Reworking an Antibody Fv Against the Bacterial Protein ThiS

The target is ThiS, a bacterial thiamine biosynthesis protein, and its sequence is: MAQETSGELKLTVNGEMRRIAAGATIADLVESLGLNPQKVAVEHNAEIAPRSTLADVALADGDVLEIVHFVGGG

The starting antibody Fv has a heavy chain (prefix H:) and a light chain (prefix L:), each numbered sequentially, while residues without a prefix belong to ThiS: VH: QVQLQQPGAELVKPGASVKLSCKASGYTFTDSNMHWVKQRPGHGLEWIGEIDPEDGETNYNEKIQKKATLTADKSSSTAFMQLSSLTSEDSAVYYCARVDLTLITLVWGAGTTVTVSS VL: DILLTQSPAILSVSPGERVSFSCRASQSVHAFLHWYQQRTNGSPRLLIKYTTESMSGIPSRFSGSGSGTDFTLSINSVESEDIANYYCQQIYSSTHTFGSGTKLEIK

Predicted starting complex, target first:
């Protein structure tokens, strides 16, 4: 089991380790990657996260995310 | 409702070029990429590539010989695919498809049937 | 590029039978796998998105399952209107490859 710290989360994002502040949402993570949360599909811990919920789902230490973006203008 | 309008058919001779159009309406043309897909008779769907209509940036299928050139005209909300040096293997239905921003999936045109015949 | 292998190439069944379409990916695509139906002379029609999510208006007899590299589309009681080709598509990689397709025939 991974140890969790209250100030920093360690995530696996698209197969690579990434750190983010505790309290961050999936939408915050997507924006930190330079992506638009309205133009992505997200699998969070092996389940598709509905796009409408991304701003409401808090990340947890050890979370595994796969983020696919549909590149488009703007 | 039709959001992507493609001509129904094009008849062309071997060695020629053809420029296929895909006119978009009912959404902001520059907000999503346009994809192009080839389907030869008796064959499956083959992704050709995509274009970002905002800046013209393209991404082509690396596994197939590049036969297509993708362009977009923002002023007419029209995407184009030029097919060059046509042979009988280029006879196919060519679809344009765009990302639906709500569903995050593709919305397809009706396709253009290209027939290369001497 | 991620190769999608569909098997078998042709399914021939009687009305009312249950049928399953197989799609195997050469590497994991997680849940980013769609299923399309294409009737003769028609455009592809999205049936199932993200492995299991049925599109609005799709009959309840259609369902999707699987994850990672092995995916299944099922029709629990085939009807004559289901005569079509069925394709899987992955959207995990930027190339958005399609499977080779399975043709459904009704005896």
């Amino acid at each position: 089991m991974a140890q969790e710290t209250s100030g920093e989360l360690k995530l696996t994002v698209n197969g690579e380790m990434r750190r983010i502040a505790a309290g961050a949402t999936i939408a915050d993570l997507v924006e930190s990657l330079g992506l638009n949360p309205q133009k992505v599909a997200v699998e969070h811990n092996a389940e598709i996260a509905p796009r409408s919920t991304l701003a409401d789902v808090a990340l947890a230490d050890g979370d595994v995310l796969e983020i696919v973006h549909f590149v488009g203008g703007g | 409702q039709v959001q992507l309008q493609q001509p129904g058919a094009e008849l062309v001779k071997p060695g020629a070029s053809v420029k296929l159009s895909c006119k978009a309406s009912g959404y902001t043309f520059t907000d999503s990429n346009m994809h192009w897909v080839k389907q030869r008779p008796g064959h499956g769907l083959e992704w050709i590539g995509e274009i970002d209509p905002e800046d013209g940036e393209t991404n082509y299928n690396e596994k197939i010989q590049k036969k297509a050139t993708l362009t977009a005209d923002k002023s007419s909300s029209t995407a184009f695919m030029q097919l060059s040096s046509l042979t009988s293997e280029d006879s196919a239905v060519y679809y344009c498809a765009r990302v639906d921003l709500t569903l995050i999936t593709l919305v397809w045109g009706a396709g253009t049937t290209v027939t290369v015949s001497s | 590029d991620i190769l999608l292998t569909q098997s078998p190439a042709i399914l021939s069944v009687s009305p009312g039978e249950r049928v399953s379409f197989s799609c195997r990916a050469s590497q994991s695509v997680h849940a980013f796998l769609h299923w399309y139906q294409q009737r003769t002379n028609g455009s592809p029609r999205l049936l199932i998105k993200y492995t299991t999510e049925s599109m609005s208006g799709i009959p309840s007899r259609f369902s999707g399952s699987g994850s990672g590299t092995d995916f299944t589309l099922s029709i629990n009681s085939v009807e004559s209107e289901d005569i079509a080709n069925y394709y899987c598509q992955q959207i995990y990689s930027s190339t958005h490859t399609f499977g080779s397709g399975t043709k459904l025939e009704i005896k």

Every structure and every verdict on binding below comes from computation; nothing here was measured.

The starting design is the first baseline. The first mutant puts leucine in place of H:Asp31, in heavy-chain binding loop CDR-H1, and leucine in place of L:Phe32, in light-chain loop CDR-L1. The baseline has no reliable modelled pose, so the old contacts are unknown. Is this mutant predicted to be a stronger binder than the baseline?

Prediction: no, weaker. The baseline stays as it was. The mutant has no dependable pose either, so the contacts can't say why.

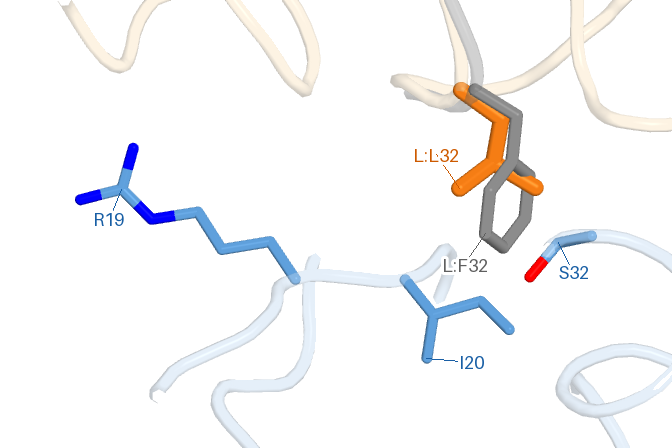
Leucine in place of L:Phe32, with the old side chain in gray, the new one in orange and ThiS residues Arg19, Ile20 and Ser32 in blue; the old binder is laid onto the new pose. Here and below, any dashes link polar atoms that lie close in one sampled model; the discussion ignores those that don't recur across predictions.

Next come glutamine in place of H:Leu101, in CDR-H3, and methionine in place of L:Ile91, in CDR-L3. What either residue touches is still unknown. Explain what this pair of edits is expected to do to binding.

Prediction: it leaves binding about unchanged, and the baseline is kept. With no trustworthy pose before or after, there are no contacts to interpret.

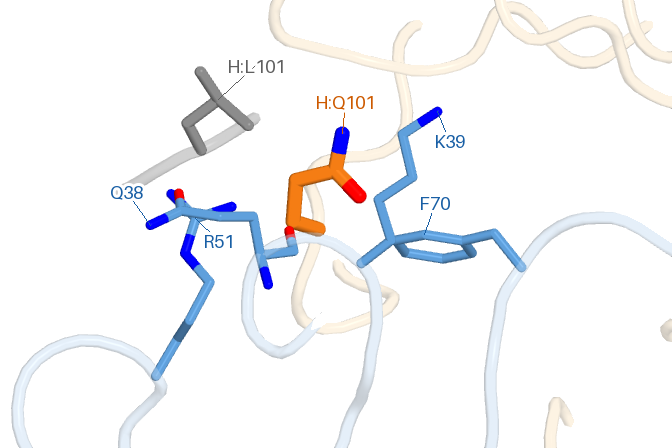
Glutamine in place of H:Leu101, near ThiS residues Gln38, Lys39, Arg51 and Phe70, with the old binder laid onto the new pose.

The third mutant has isoleucine in place of L:Ala31, in CDR-L1, and histidine in place of L:Ile91, in CDR-L3. The old contacts remain unresolved. Tell me whether these edits are predicted to affect how the binder binds ThiS.

Prediction: they seem to, and binding weakens. The baseline stands. The model places neither version firmly, so the cause is open.

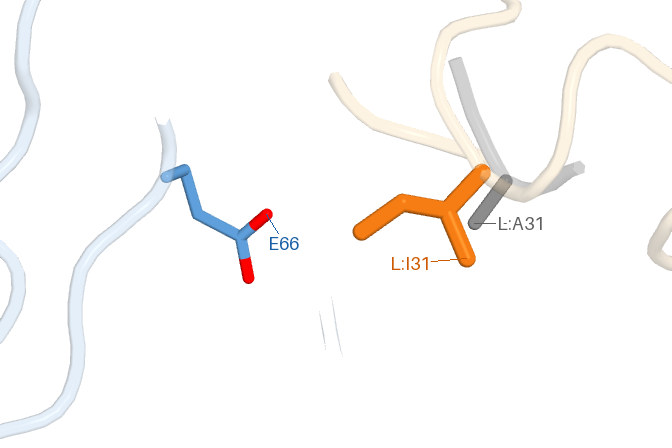
Isoleucine in place of L:Ala31, near ThiS residue Glu66, with the old binder laid onto the new pose.

Now two CDR-H1 edits arrive together: lysine in place of H:Asp31 and glycine in place of H:Asn33. Neither old residue has a known contact. Label the mutant as a predicted gain, loss or neutral change.

Prediction: gain. Both edits are carried into a new baseline, which has a usable pose. H:Lys31 makes no lasting contact with ThiS, while H:Gly33 lightly meets Val71 and Gly72. Perhaps glycine's small size helps the loop come close, but the pair was never split.

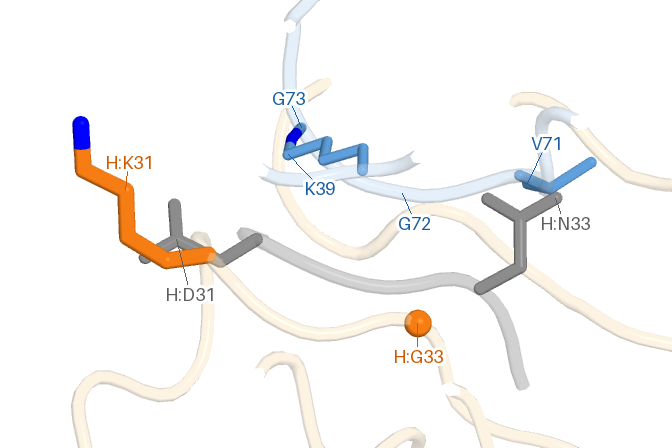
Glycine in place of H:Asn33 and lysine in place of H:Asp31, with ThiS residues Lys39, Val71, Gly72 and Gly73.

Tyrosine in place of L:Ala31 is paired with isoleucine in place of L:Glu53, in CDR-L2. In the baseline, the backbone of L:Ala31 hydrogen-bonds to Glu43 and its side chain rests against Ile48, which L:Glu53 only grazes. Is this mutant predicted to be a stronger binder than the baseline?

Prediction: no, much weaker. The baseline is unchanged, and the mutant has no reliable pose. Tyrosine is far larger than alanine, so crowding beside Glu43 and Ile48 is a plausible cause, though the second edit may contribute.

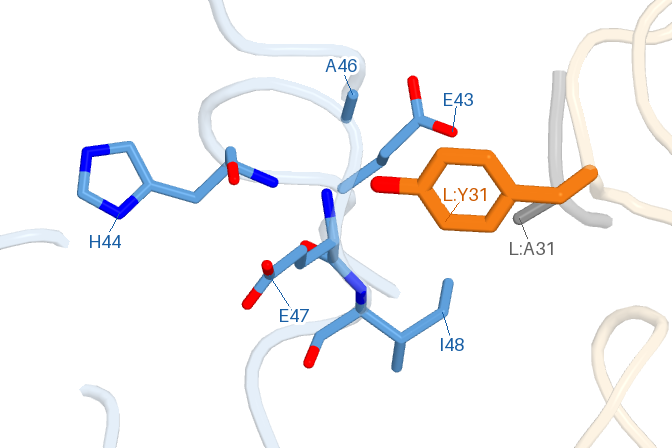
Tyrosine in place of L:Ala31, near ThiS residues Glu43, His44, Ala46, Glu47 and Ile48, with the mutant laid onto the earlier design's pose.

The next mutant carries aspartate in place of L:Tyr50, in CDR-L2, and leucine in place of L:His96, in CDR-L3. L:Tyr50 lies against Ala41 and Ile48; L:His96 has a glancing contact with Phe70. Explain what these edits are expected to do to binding.

Prediction: they impair it severely, and the baseline is retained. No credible pose remains. Aspartate probably suits this spot poorly, since it swaps a broad ring for a small charged group beside two nonpolar side chains. The share due to leucine is unknown.

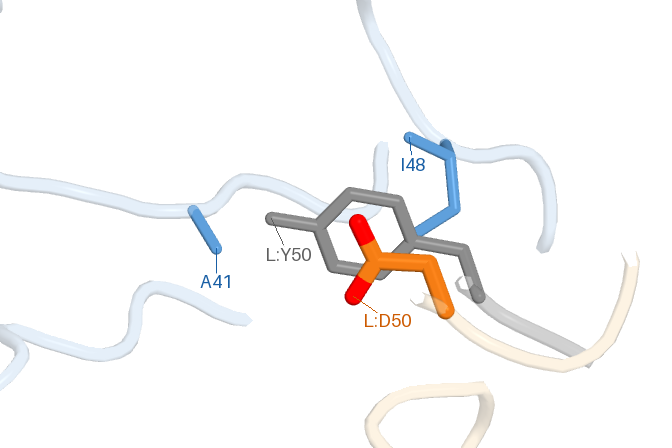
Aspartate in place of L:Tyr50, with ThiS residues Ala41 and Ile48.

A single edit follows: arginine in place of H:Glu57, in CDR-H2, where glutamate just brushes Val71. Tell me whether it is predicted to affect how the binder binds ThiS.

Prediction: it seems to, and binding improves. Arginine joins the baseline. It now lies along Val71, likely because its long side chain offers more surface. The pose also shifts: H:Asp52 reaches Phe70, H:Leu101 reaches Lys39 and H:Thr102 reaches Arg51, while H:Leu101 loses a backbone hydrogen bond to Arg51 and H:Ile104 leaves Ala41 and Arg51.

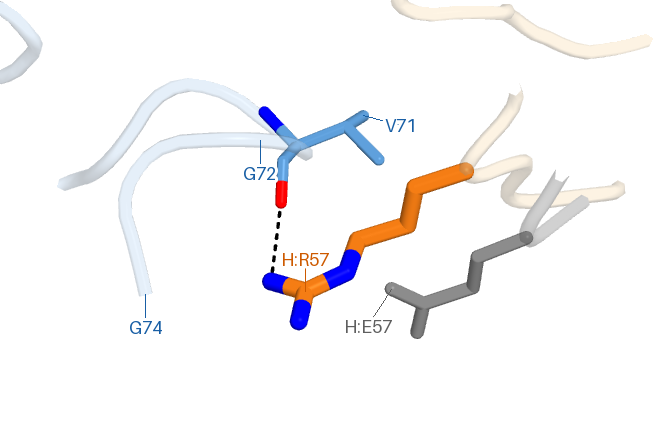
Arginine in place of H:Glu57, with ThiS residues Val71, Gly72 and Gly74.

Here methionine stands in place of H:Asn59, in CDR-H2, and isoleucine again in place of L:Glu53. H:Asn59 sits against Val71, and L:Glu53 skims Ile48. Label the mutant as a predicted gain, loss or neutral change.

Prediction: loss, and a large one. The baseline holds. Methionine still covers Val71, but isoleucine has no lasting contact. H:Thr30 gains a backbone-to-backbone hydrogen bond with Gly74 and H:Asp52 moves onto Val71 and Gly73, while the contacts of H:Asp52 with Phe70 and H:Leu101 with Lys39 disappear. This mixed picture doesn't explain so steep a drop.

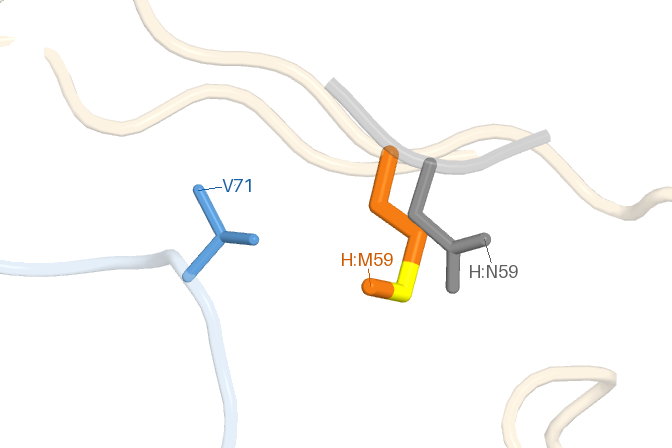
Methionine in place of H:Asn59, with ThiS residue Val71.

Valine in place of H:Gly33, in CDR-H1, is tested alone. The glycine makes only slight contact with Phe70. Is this mutant predicted to be a stronger binder than the baseline?

Prediction: no, much weaker, so glycine stays in the baseline. Valine presses on Phe70, and the side chain of H:Glu50 gains a hydrogen bond to the backbone of Val71, but H:Asp52 loses Phe70. The contact list alone doesn't account for the fall; valine's extra bulk may be poorly tolerated here.

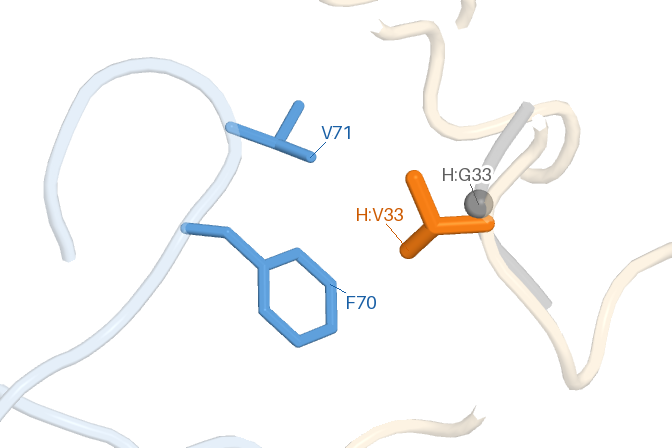
Valine in place of H:Gly33, with ThiS residues Phe70 and Val71.

Asparagine in place of H:Gly33 restores the starting residue, and isoleucine goes in place of H:Thr102, in CDR-H3. The glycine touches Phe70 lightly; the threonine rests on Arg51. Explain what these edits are expected to do to binding.

Prediction: they impair it badly, and neither is kept. The pose is no longer dependable. Asparagine, like valine, is bulkier than glycine, which may again be a problem, but isoleucine could share the blame.

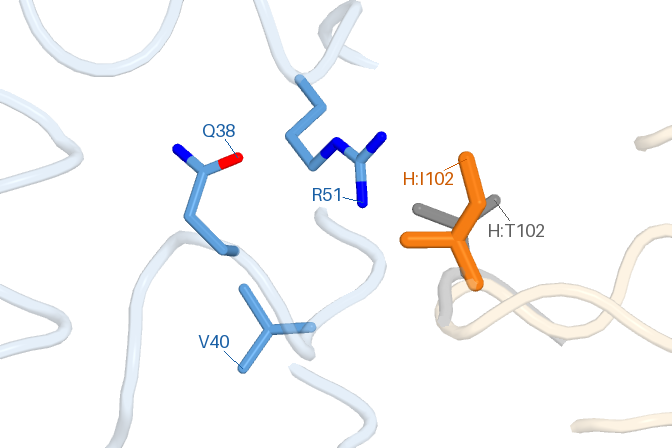
Isoleucine in place of H:Thr102, with ThiS residues Gln38, Val40 and Arg51.

The next pair is phenylalanine in place of H:Arg57 and serine in place of L:Tyr92, in CDR-L3. H:Arg57 lies along Val71. L:Tyr92 hydrogen-bonds to Glu66 and covers both Glu66 and Val68. Tell me whether these edits are predicted to affect how the binder binds ThiS.

Prediction: they seem to, and binding weakens greatly. The baseline is untouched, and the mutant can't be placed with confidence. Serine lacks the ring that covers Val68, one likely cost, but the effect of phenylalanine can't be separated.

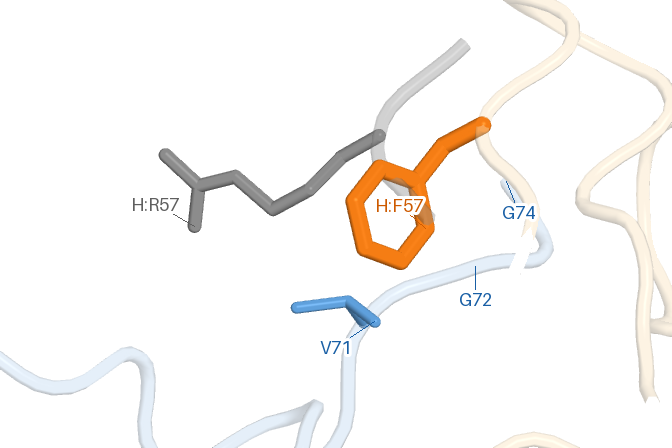
Phenylalanine in place of H:Arg57, with ThiS residues Val71, Gly72 and Gly74.

Two light-chain edits come next: tyrosine in place of L:Phe32 and arginine in place of L:Tyr92. L:Phe32 is nestled among Ala41, Val42, Glu43, Ile48, Glu66 and Val68; L:Tyr92 keeps its hydrogen bond and contacts at Glu66 and Val68. Label the mutant as a predicted gain, loss or neutral change.

Prediction: loss, again large, with no change to the baseline and no reliable pose. Arginine's charge is opposite to that of Glu66, yet that evidently doesn't rescue the pair. Tyrosine's added polar group may also sit badly among the nonpolar neighbors of L:Phe32.

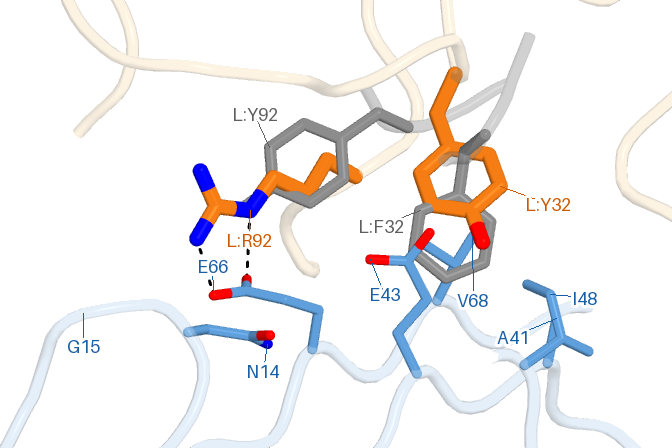
Tyrosine in place of L:Phe32 and arginine in place of L:Tyr92, with ThiS residues Asn14, Gly15, Ala41, Glu43, Ile48, Glu66 and Val68.

Asparagine in place of H:Asp55, in CDR-H2, is combined with serine in place of L:Ala31. H:Asp55 has no lasting contact, while L:Ala31 offers its backbone hydrogen bond to Glu43 and touches Ile48. Is this mutant predicted to be a stronger binder than the baseline?

Prediction: yes, stronger. Both edits enter the baseline. H:Asn55 now slightly touches Lys39. L:Ser31 keeps the backbone hydrogen bond and adds one from its side chain to Glu43, which alanine cannot do. That may help, though the two edits weren't separated.

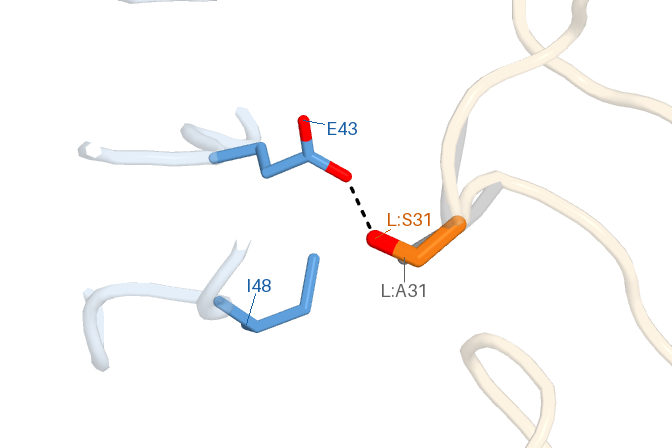
Serine in place of L:Ala31, with ThiS residues Glu43 and Ile48.

Aspartate in place of H:Thr102 is tried by itself. The threonine rests on Arg51. Explain what this edit is expected to do to binding.

Prediction: it leaves binding about unchanged, so threonine remains in the baseline. Aspartate touches Ala41 as well as Arg51. Its charge is opposite to arginine's, but no salt bridge appears in the model, which may be why little changes.

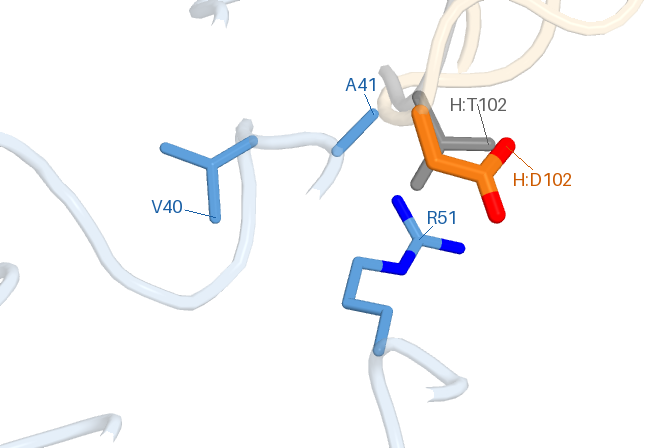
Aspartate in place of H:Thr102, with ThiS residues Val40, Ala41 and Arg51.

The same heavy-chain position now receives phenylalanine in place of H:Thr102, alongside proline in place of L:Tyr50. The threonine contacts Arg51; the tyrosine covers Ala41 and Ile48. Tell me whether these edits are predicted to affect how the binder binds ThiS.

Prediction: they seem to, and binding weakens sharply. The baseline stays, and the mutant's pose is unreliable. Proline, like aspartate earlier, lacks tyrosine's ring, a possible reason, but phenylalanine's role is unresolved.

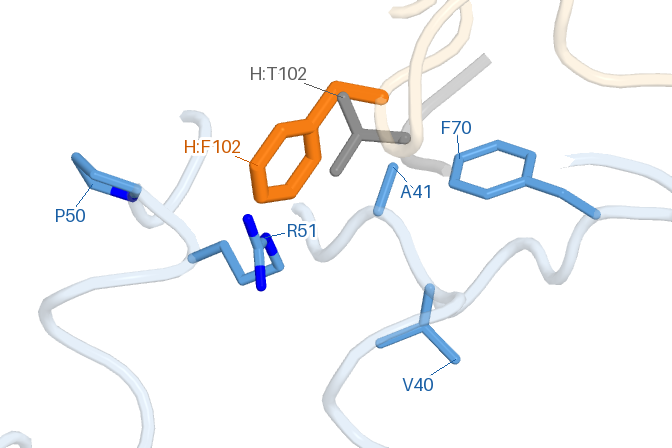
Phenylalanine in place of H:Thr102, with ThiS residues Val40, Ala41, Pro50, Arg51 and Phe70.

This mutant has isoleucine in place of H:Glu50, in CDR-H2, and asparagine in place of L:Tyr92. H:Glu50 lies against Val71, and L:Tyr92 both hydrogen-bonds to Glu66 and covers Glu66 and Val68. Label the mutant as a predicted gain, loss or neutral change.

Prediction: loss, a large one. Neither edit is kept, and no firm pose survives. Asparagine is polar but has no aromatic ring, so it likely covers Val68 less well. Isoleucine may matter too.

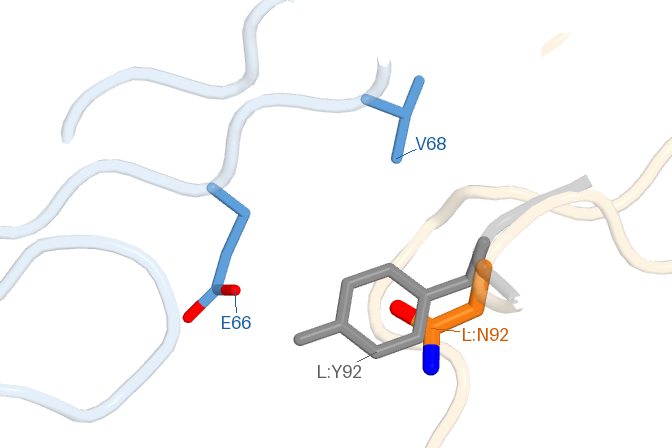
Asparagine in place of L:Tyr92, near ThiS residues Glu66 and Val68, with the mutant laid onto the earlier design's pose.

Aspartate in place of H:Thr102 returns, this time with proline in place of H:Thr105, also in CDR-H3. The threonine at 102 rests on Arg51; the one at 105 has no lasting contact. Is this mutant predicted to be a stronger binder than the baseline?

Prediction: yes, stronger, and both edits join the baseline. Neither new residue holds a steady contact. Instead the pose shifts. H:Gly33 and Gly73 form a backbone-to-backbone hydrogen bond, the H:Glu50 side chain bonds to the backbone of Val71, and the H:Leu101 backbone bonds to Arg51. Lost are a salt bridge from H:Glu54 to Lys39 and the contacts of H:Asp52 with Phe70 and H:Leu101 with Lys39. Since aspartate alone was neutral, proline appears to matter in this pairing, perhaps by stiffening the loop.

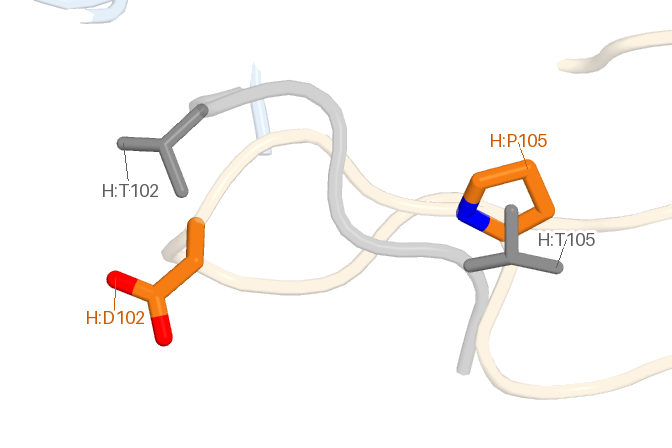
Aspartate in place of H:Thr102 and proline in place of H:Thr105, with the old binder laid onto the new pose and no ThiS residue close enough to be drawn.

Last, phenylalanine in place of H:Asp52, in CDR-H2, is paired with glycine in place of L:Ser31. H:Asp52 forms a salt bridge with Lys39 and touches Val71 and Gly72. L:Ser31 hydrogen-bonds to Glu43 through both backbone and side chain. Explain what these edits are expected to do to binding.

Prediction: they impair it severely, and the baseline is unchanged. No reliable pose remains. Phenylalanine has no charge to pair with Lys39, and glycine has no side chain to bond with Glu43; either loss could contribute.

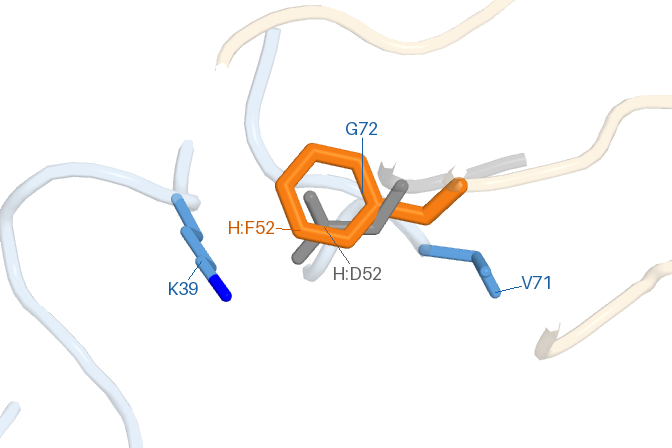
Phenylalanine in place of H:Asp52, with ThiS residues Lys39, Val71 and Gly72.

The overall best is therefore the mutant with aspartate at H:102 and proline at H:105, which also carries H:Lys31, H:Gly33, H:Asn55, H:Arg57 and L:Ser31. It is predicted to bind far better than the start, with a confident modelled interface, and its sequence is: VH: QVQLQQPGAELVKPGASVKLSCKASGYTFTKSGMHWVKQRPGHGLEWIGEIDPENGRTNYNEKIQKKATLTADKSSSTAFMQLSSLTSEDSAVYYCARVDLDLIPLVWGAGTTVTVSS VL: DILLTQSPAILSVSPGERVSFSCRASQSVHSFLHWYQQRTNGSPRLLIKYTTESMSGIPSRFSGSGSGTDFTLSINSVESEDIANYYCQQIYSSTHTFGSGTKLEIK

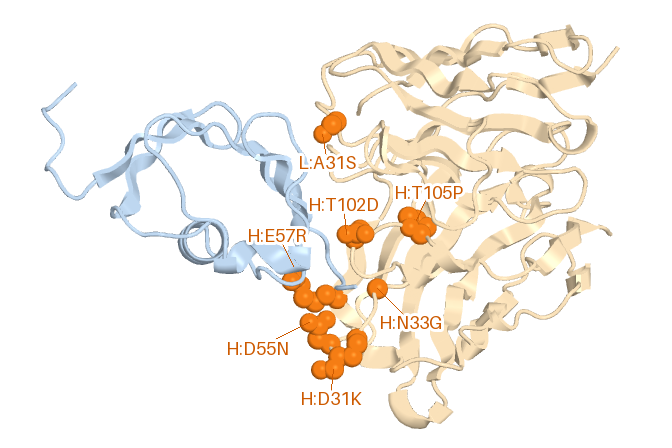
The whole final complex, with ThiS in pale blue, the binder in pale orange and the side chains that differ from the start as orange spheres.

What does ThiS want from a binder? On the light chain, the predictions favor aromatic residues at three positions: L:Phe32 against Ala41, Glu43, Ile48, Glu66 and Val68; L:Tyr50 over Ala41 and Ile48; and L:Tyr92, which bonds to Glu66 and covers Val68. Every replacement tried at these positions fared worse, but always with a second edit, so the individual costs are uncertain. L:31 favors a small residue, with serine able to bond to Glu43; isoleucine, tyrosine and glycine all appeared in weaker pairs.

On the heavy chain, the clearest preference is glycine at H:33, since valine alone was predicted to be much worse. Acidic residues suit H:50, which bonds to the backbone of Val71, and H:52, which pairs with Lys39; their replacements failed only in combinations. Arginine at H:57 is favored over glutamate by a single-edit comparison. H:Leu103 spans Lys39, Val40, Arg51, Phe70 and Gly73, but it was never varied. H:102 accepts threonine or aspartate, while proline at H:105 is favored alongside that aspartate.

The predictions advise against bulk at H:33, and against giving up the light chain's aromatic surface or the acidic groups facing Lys39 and Val71. They also caution that adding a contact is not enough: valine at H:33 gained one and still lost ground.